User: What chemical problem does a nanobody face on this bacterial carboxymuconolactone decarboxylase-like domain-containing protein?

Reply: The largely helical site mixes hydrophobic side chains with acidic and basic ones, so a binder must cover greasy surface without stranding polar groups. Every effect on binding described here comes from computation on modelled structures, not from measurement.

User: These are the sequences, numbered sequentially rather than by an antibody scheme.

Target: MTMAPGTAPTPRMNLKQLTPKVSAAMGELHAAAALAASEAGVEPELLELIRIRASQLNGCAFCLDLHTKDARAHGESDQRLHTLSAWRETPFFTDRERAALALTEAVTSVQDGHVPDEVYRAACEVWDEPQVAAIIWAAVVINAYNRTAISTRMIPG

Starting nanobody: QVQLVESGGGLVQAGGSLRLACIASGRSIDGISVAWFRQAPGKEREFVAAIYYNGVYEYYGESVKGRFTISRDNAKNTVYLQMNRLKPEDTAVYFCAATLSPDFYYSDPEDYSFWGQGTQVTVSS

Co-folded model of the target and the binder:
Amino acid sequence: MTMAPGTAPTPRMNLKQLTPKVSAAMGELHAAAALAASEAGVEPELLELIRIRASQLNGCAFCLDLHTKDARAHGESDQRLHTLSAWRETPFFTDRERAALALTEAVTSVQDGHVPDEVYRAACEVWDEPQVAAIIWAAVVINAYNRTAISTRMIPG
Amino acid sequence: QVQLVESGGGLVQAGGSLRLACIASGRSIDGISVAWFRQAPGKEREFVAAIYYNGVYEYYGESVKGRFTISRDNAKNTVYLQMNRLKPEDTAVYFCAATLSPDFYYSDPEDYSFWGQGTQVTVSS
Repeated sequence: MTMAPGTAPTPRMNLKQLTPKVSAAMGELHAAAALAASEAGVEPELLELIRIRASQLNGCAFCLDLHTKDARAHGESDQRLHTLSAWRETPFFTDRERAALALTEAVTSVQDGHVPDEVYRAACEVWDEPQVAAIIWAAVVINAYNRTAISTRMIPG
Repeated sequence: QVQLVESGGGLVQAGGSLRLACIASGRSIDGISVAWFRQAPGKEREFVAAIYYNGVYEYYGESVKGRFTISRDNAKNTVYLQMNRLKPEDTAVYFCAATLSPDFYYSDPEDYSFWGQGTQVTVSS
């Protein structure tokens, strides 16, 4: 008995085709957030962890595939990637990374605690104000892309 | 806003090589995904190759795999398409295209926001 290949969900509309000006503005927002992080000294490796963690919480397969490949291309270890969803249970992430991940989770699940004061203060203890702003923006932007990808059933390529 | 200008097209004999350049201005190509598409007379645009915004992932159309190589030079703000072992069926106008969005299908021309005006490649038998 042979196993059939898995089937992906049926793709829906393409927002880039239907609303190209909105999609272009989203791309500009993404670029601006990445630039703000660079100017504040937030490393691009952390931005990928933020993007992957938010995508895990939201269940966005397209974004997980994209950003996991990008992280590996920039030298991220398989062990850190495989355990990222359980980062609290590992010694593999620095205190700065852990604070950024906690903040990312809080921003992603914003309805659950409205980014608790403890999470925000912990981030401020290890990141300066421009860096915390950049982390928040990175989390917001990836959540927006998660939502458009999921809503339109984008599949990994 | 980014503007794209292709160069390097021309006439070449079958089996020959050409190198196309897509020169960007108005913005750094660092962080931008760039692709090449081509269109022969009376045909739809065909995906040729793409290089992702991270500069590492490259994708190729089935008809050009193993013969064409896409690359980028951030210092020159340029993306190249090296075309080897050219065939008459490679004759087309070649366009470069770009997108700022990380959420795109690389082979879909409608997912690209910025386009060059194209450069003609003609491969004689």

Edits are always to the nanobody, and the starting design is the first reference. What does N54S/E110R do?

Reply: It is predicted to bind better and becomes the reference. In CDR2, serine keeps asparagine's hydrogen bond to target D70. In CDR3, arginine still lies against target Q17 and adds a hydrogen bond, although binder Y53 leaves target L66. Either edit could be responsible.

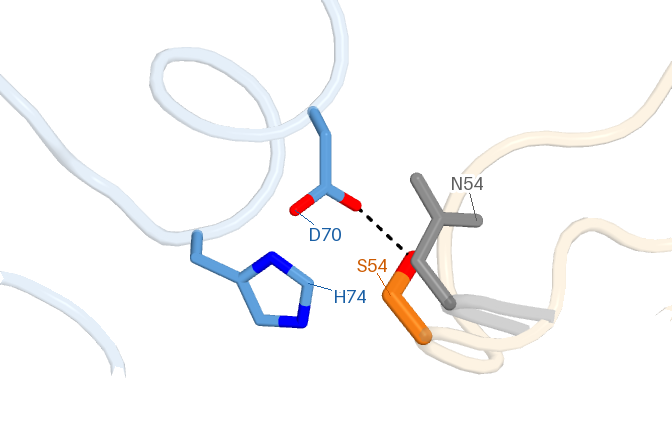
N54S near target D70 and H74, with the old side chain gray, the new one orange and target residues blue. The close-ups each come from a single predicted structure, whose polar contacts are dashed; the text follows the consensus of the predictions, so the two can differ.

User: And R27S/D111W?

Reply: The pair is predicted to be strongly deleterious, with no reliable placement of the nanobody. In the reference, R27 of CDR1 forms a salt bridge with target E28, while D111 of CDR3 hydrogen-bonds to target N14 and touches K16. Losing either charge could matter.

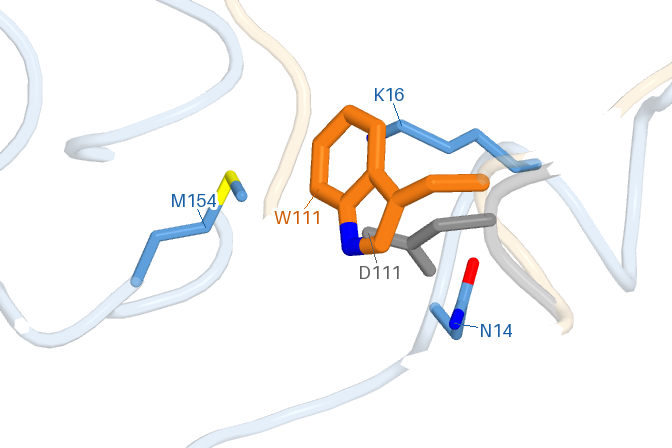
D111W laid onto the earlier design's pose, near target N14, K16 and M154.

User: What about L100F/D111N?

Reply: This is predicted to bind far worse, and the pose is uncertain. L100 of CDR3 rests against target G27 and E28, where a rigid ring may not fit. Asparagine keeps D111's shape but removes its charge beside target K16.

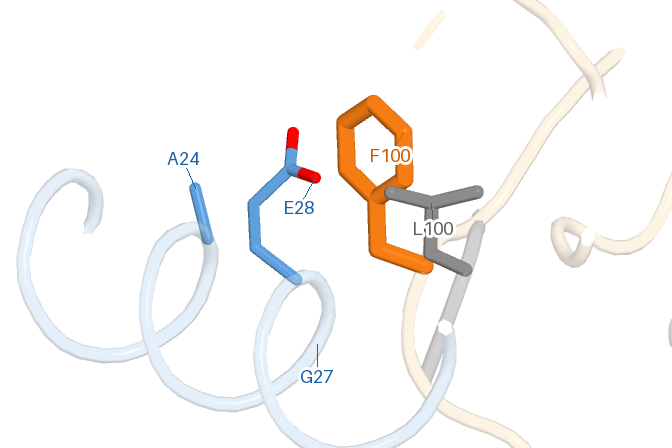
L100F near target A24, G27 and E28.

User: How does R27Y/L100H fare?

Reply: It is predicted to bind far worse, again without a dependable pose. Both original residues meet target E28, so the lost salt bridge, the replacement of leucine by a polar ring, or both may be to blame.

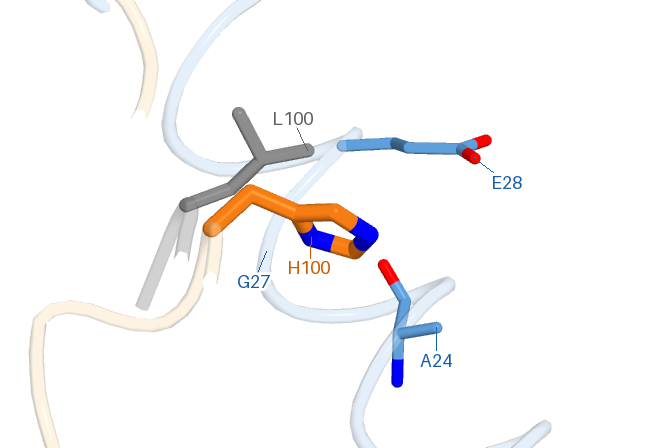
L100H near target A24, G27 and E28.

User: What happens with Y52R/D103V?

Reply: The trial is predicted to be beneficial, and both edits carry forward. In CDR2, arginine keeps tyrosine's contacts with target L66 and D70 and adds a salt bridge to D70, while binder S54 loses its bond there.

In CDR3, valine gives up aspartate's salt bridge to target K16 but keeps the backbone hydrogen bond. Its contacts spread from target F62 and Y145 to C63, L66 and M154, suggesting that this hydrophobic pocket suits a nonpolar side chain.

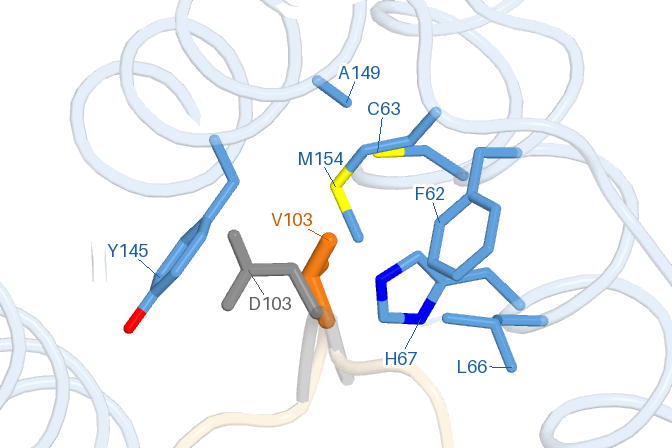
D103V among target F62, C63, L66, Y145 and M154.

User: And G31Y/V56G?

Reply: It is predicted to bind better, giving a new reference. Tyrosine in CDR1 covers target A34 and L35, where glycine made no lasting contact. Glycine at 56 nearly lets go of target A73, and CDR2's contacts rearrange: Y53 meets target H30, S54 bonds to target D70 and, through backbone, H74, and Y57 loses its bond to target K69's backbone. Added hydrophobic cover and a more flexible loop are both plausible causes.

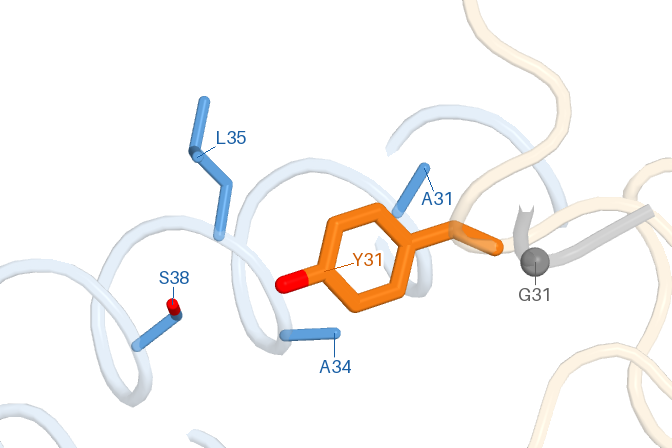
G31Y near target A31, A34, L35 and S38.

User: What does V103H/R110D do?

Reply: It is predicted to bind worse. Histidine stays in the pocket and hydrogen-bonds to target H67 and, through backbone, K16, but loses M154. Aspartate still touches target Q17. Binder D111 trades its bond to target N14 for a salt bridge with K16, so new polar contacts need not mean a net gain.

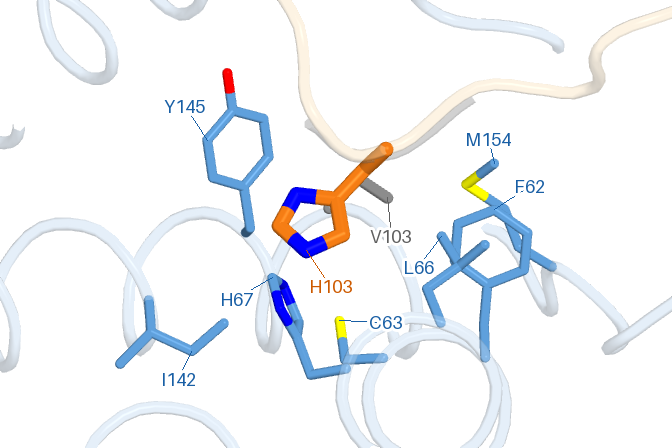
V103H among target F62, L66, H67, Y145 and M154.

User: And V103H/Y105R?

Reply: This pair is predicted to be deleterious. Histidine again gains target H67 and loses M154. Y105 of CDR3 lay against target F62 and M154 and bonded to I155's backbone, whereas arginine only grazes M154, probably a poor match for this nonpolar patch.

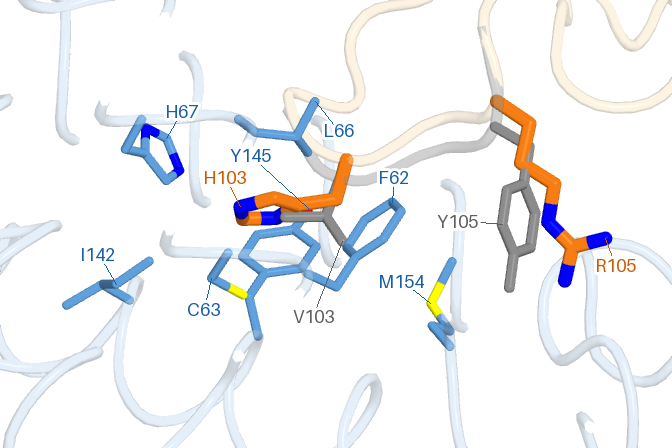
V103H/Y105R near target F62, L66, H67, Y145 and M154.

User: What about Y31L/R52G?

Reply: The variant is predicted to bind far worse. Leucine only brushes target A31 and A34, losing L35. Glycine forfeits arginine's contacts with target L66 and D70, salt bridge included, and binder V103 also leaves L66. Both patches thin out together, so the cost cannot be divided.

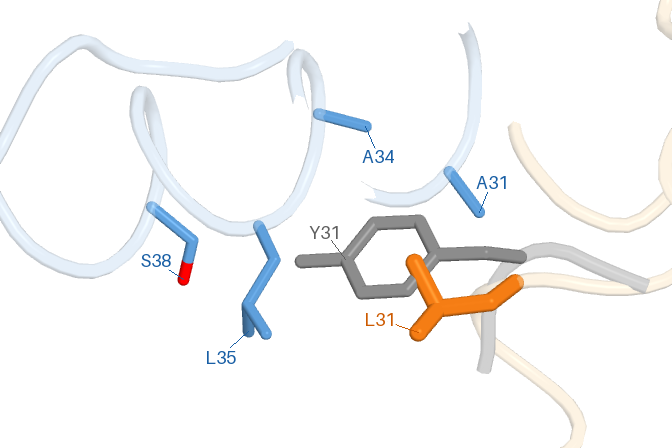
Y31L near target A31, A34, L35 and S38.

User: How does V103H/S113D fare?

Reply: It is predicted to be neutral, and the reference stays. Histidine once more exchanges target M154 for H67. In CDR3, aspartate forms a salt bridge with target K16, where serine had no stable contact. That may offset a cost from histidine, or histidine may cost little and its earlier partners more.

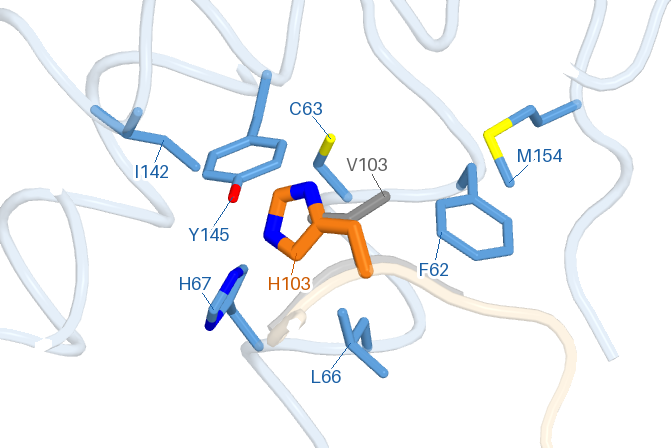
V103H among target F62, C63, L66, H67 and Y145.

User: And T99A/D111F?

Reply: The edits are predicted to be strongly deleterious, leaving no trustworthy pose. T99 has no steady contact with the target, though it might support CDR3. Phenylalanine cannot reproduce D111's hydrogen bond to target N14 or its charge near K16.

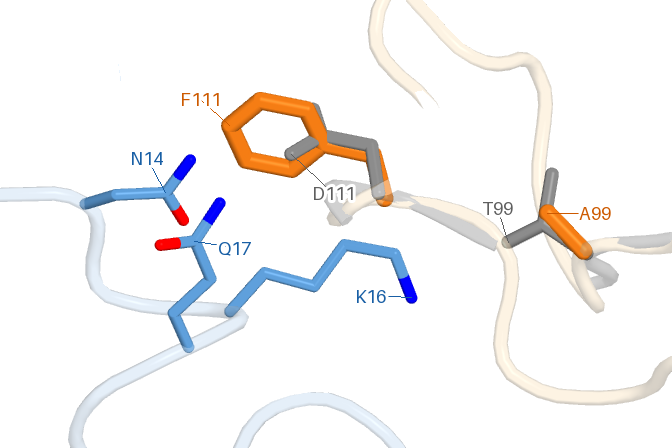
T99A/D111F laid onto the earlier design's pose, near target N14, K16 and Q17.

User: What does Y105V/Y106W do?

Reply: It is predicted to bind worse. Valine retains target F62 but loses M154 and the bond to I155's backbone. Tryptophan only skims target G157, whose backbone Y106 had bonded. Both tyrosine hydroxyls may help hold this target loop.

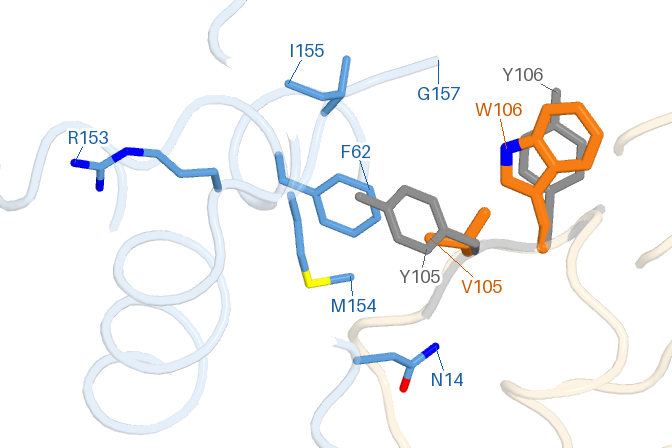
Y105V/Y106W near target F62, M154, I155 and G157.

User: What about F104Y/S113A?

Reply: This is predicted to bind far worse, and the complex cannot be placed reliably. F104 only grazes target F62 and M154, and S113 has no regular partner, so the contacts do not explain the result.

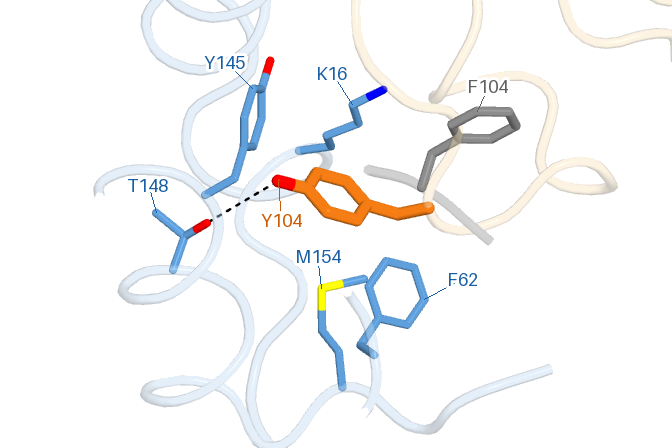
F104Y near target K16, F62, Y145 and M154.

User: And R52K/R110T?

Reply: The trial is predicted to be strongly deleterious. Lysine keeps the salt bridge to target D70 but loses L66. Threonine still touches target Q17, while binder D111 loses its bond to target N14. These modest changes hardly explain so large a drop, but keeping the bridge is apparently not enough.

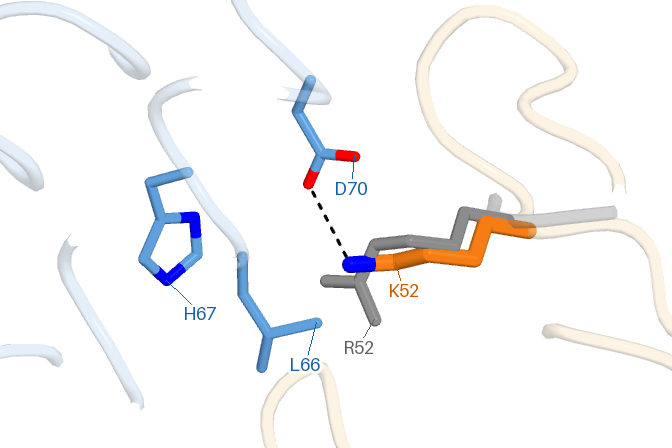
R52K near target L66, H67 and D70.

User: What happens with F104Y/D111T?

Reply: It is predicted to bind far worse, with no credible pose. Threonine removes the carboxylate beside target N14 and K16, and tyrosine adds a hydroxyl near hydrophobic surface. Each position has fared badly before, always alongside another edit.

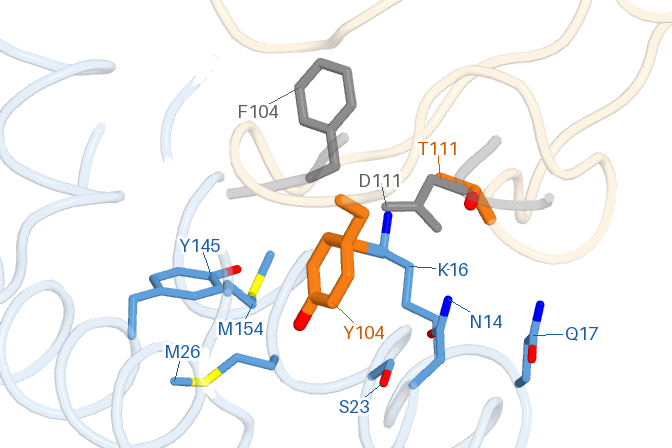
F104Y/D111T near target N14, K16, Y145 and M154.

User: How about R110I/Y112S?

Reply: The pair is predicted to bind worse. Isoleucine still meets target Q17, and serine brushes target K16, where tyrosine had no steady contact. Far away, binder Y53 swaps target H30 for E48 and binder S54 loses its backbone bond to target H74, so the cause may be indirect.

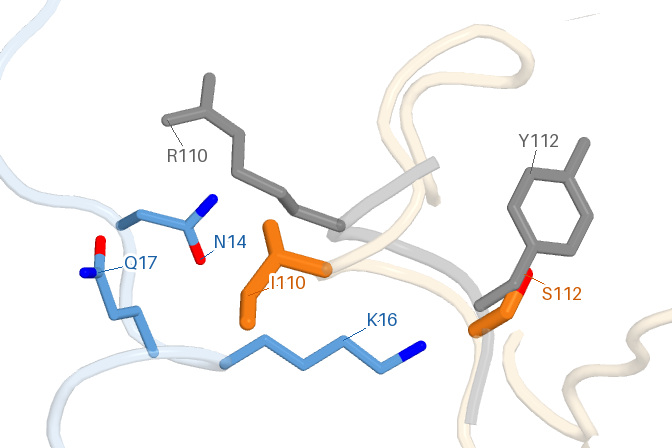
R110I/Y112S near target N14, K16 and Q17.

User: And Y105M/Y106N?

Reply: This is predicted to be strongly deleterious. Methionine keeps target F62 and M154 but not the bond to I155's backbone, and asparagine loses target G157. Links to target H30, H74 and N14 also fade. Hydrophobic contact alone seems unable to replace the tyrosine pair.

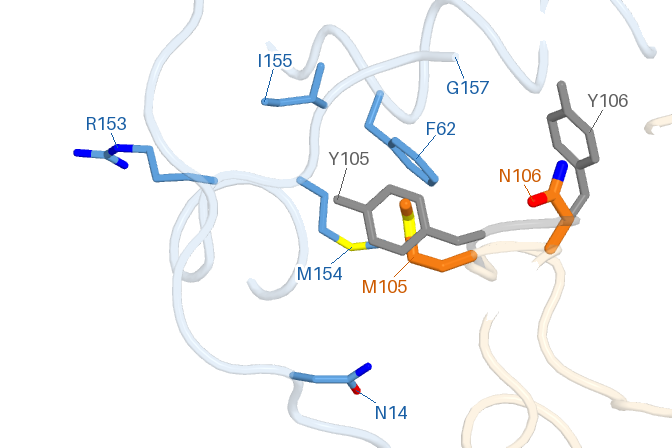
Y105M/Y106N near target F62, M154, I155 and G157.

User: Which design comes out best?

Reply: The one carrying G31Y/Y52R/N54S/V56G/D103V/E110R. It is predicted to bind far better than the start, with moderate confidence in the modelled interface.

Final nanobody: QVQLVESGGGLVQAGGSLRLACIASGRSIDYISVAWFRQAPGKEREFVAAIRYSGGYEYYGESVKGRFTISRDNAKNTVYLQMNRLKPEDTAVYFCAATLSPVFYYSDPRDYSFWGQGTQVTVSS

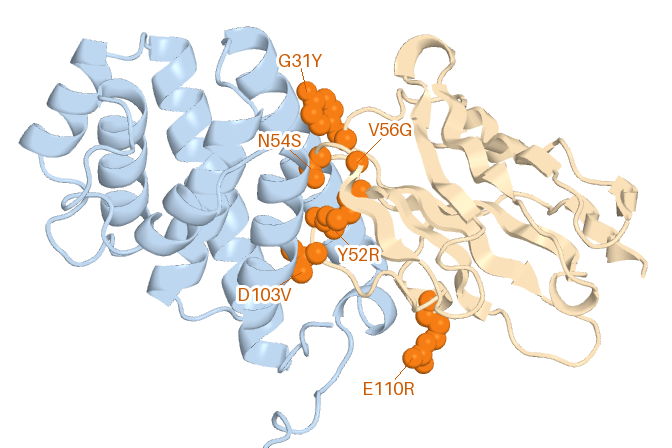
The final complex, with the target pale blue, the binder pale orange and side chains that differ from the start as orange spheres.

User: What does this target want from a binder?

Reply: Every edit came paired, so individual preferences are inferences. In CDR3, the predictions favor a compact hydrophobe at 103 for the pocket around target F62, L66 and Y145, with histidine at best neutral. They favor tyrosines at 105 and 106 bonding to the target's backbone, leucine at 100 against target G27, and aspartate at 111 and arginine at 110 facing target N14, K16 and Q17.

In the other loops, they favor R27 opposite target E28, an aromatic at 31 over target A34 and L35, and arginine at 52 spanning target L66 and D70, with small residues at 54 and 56.

The predictions argue against rings at 100, a hydroxyl on F104, removing D111's charge, shortening R52, and giving up the tyrosines' backbone bonds.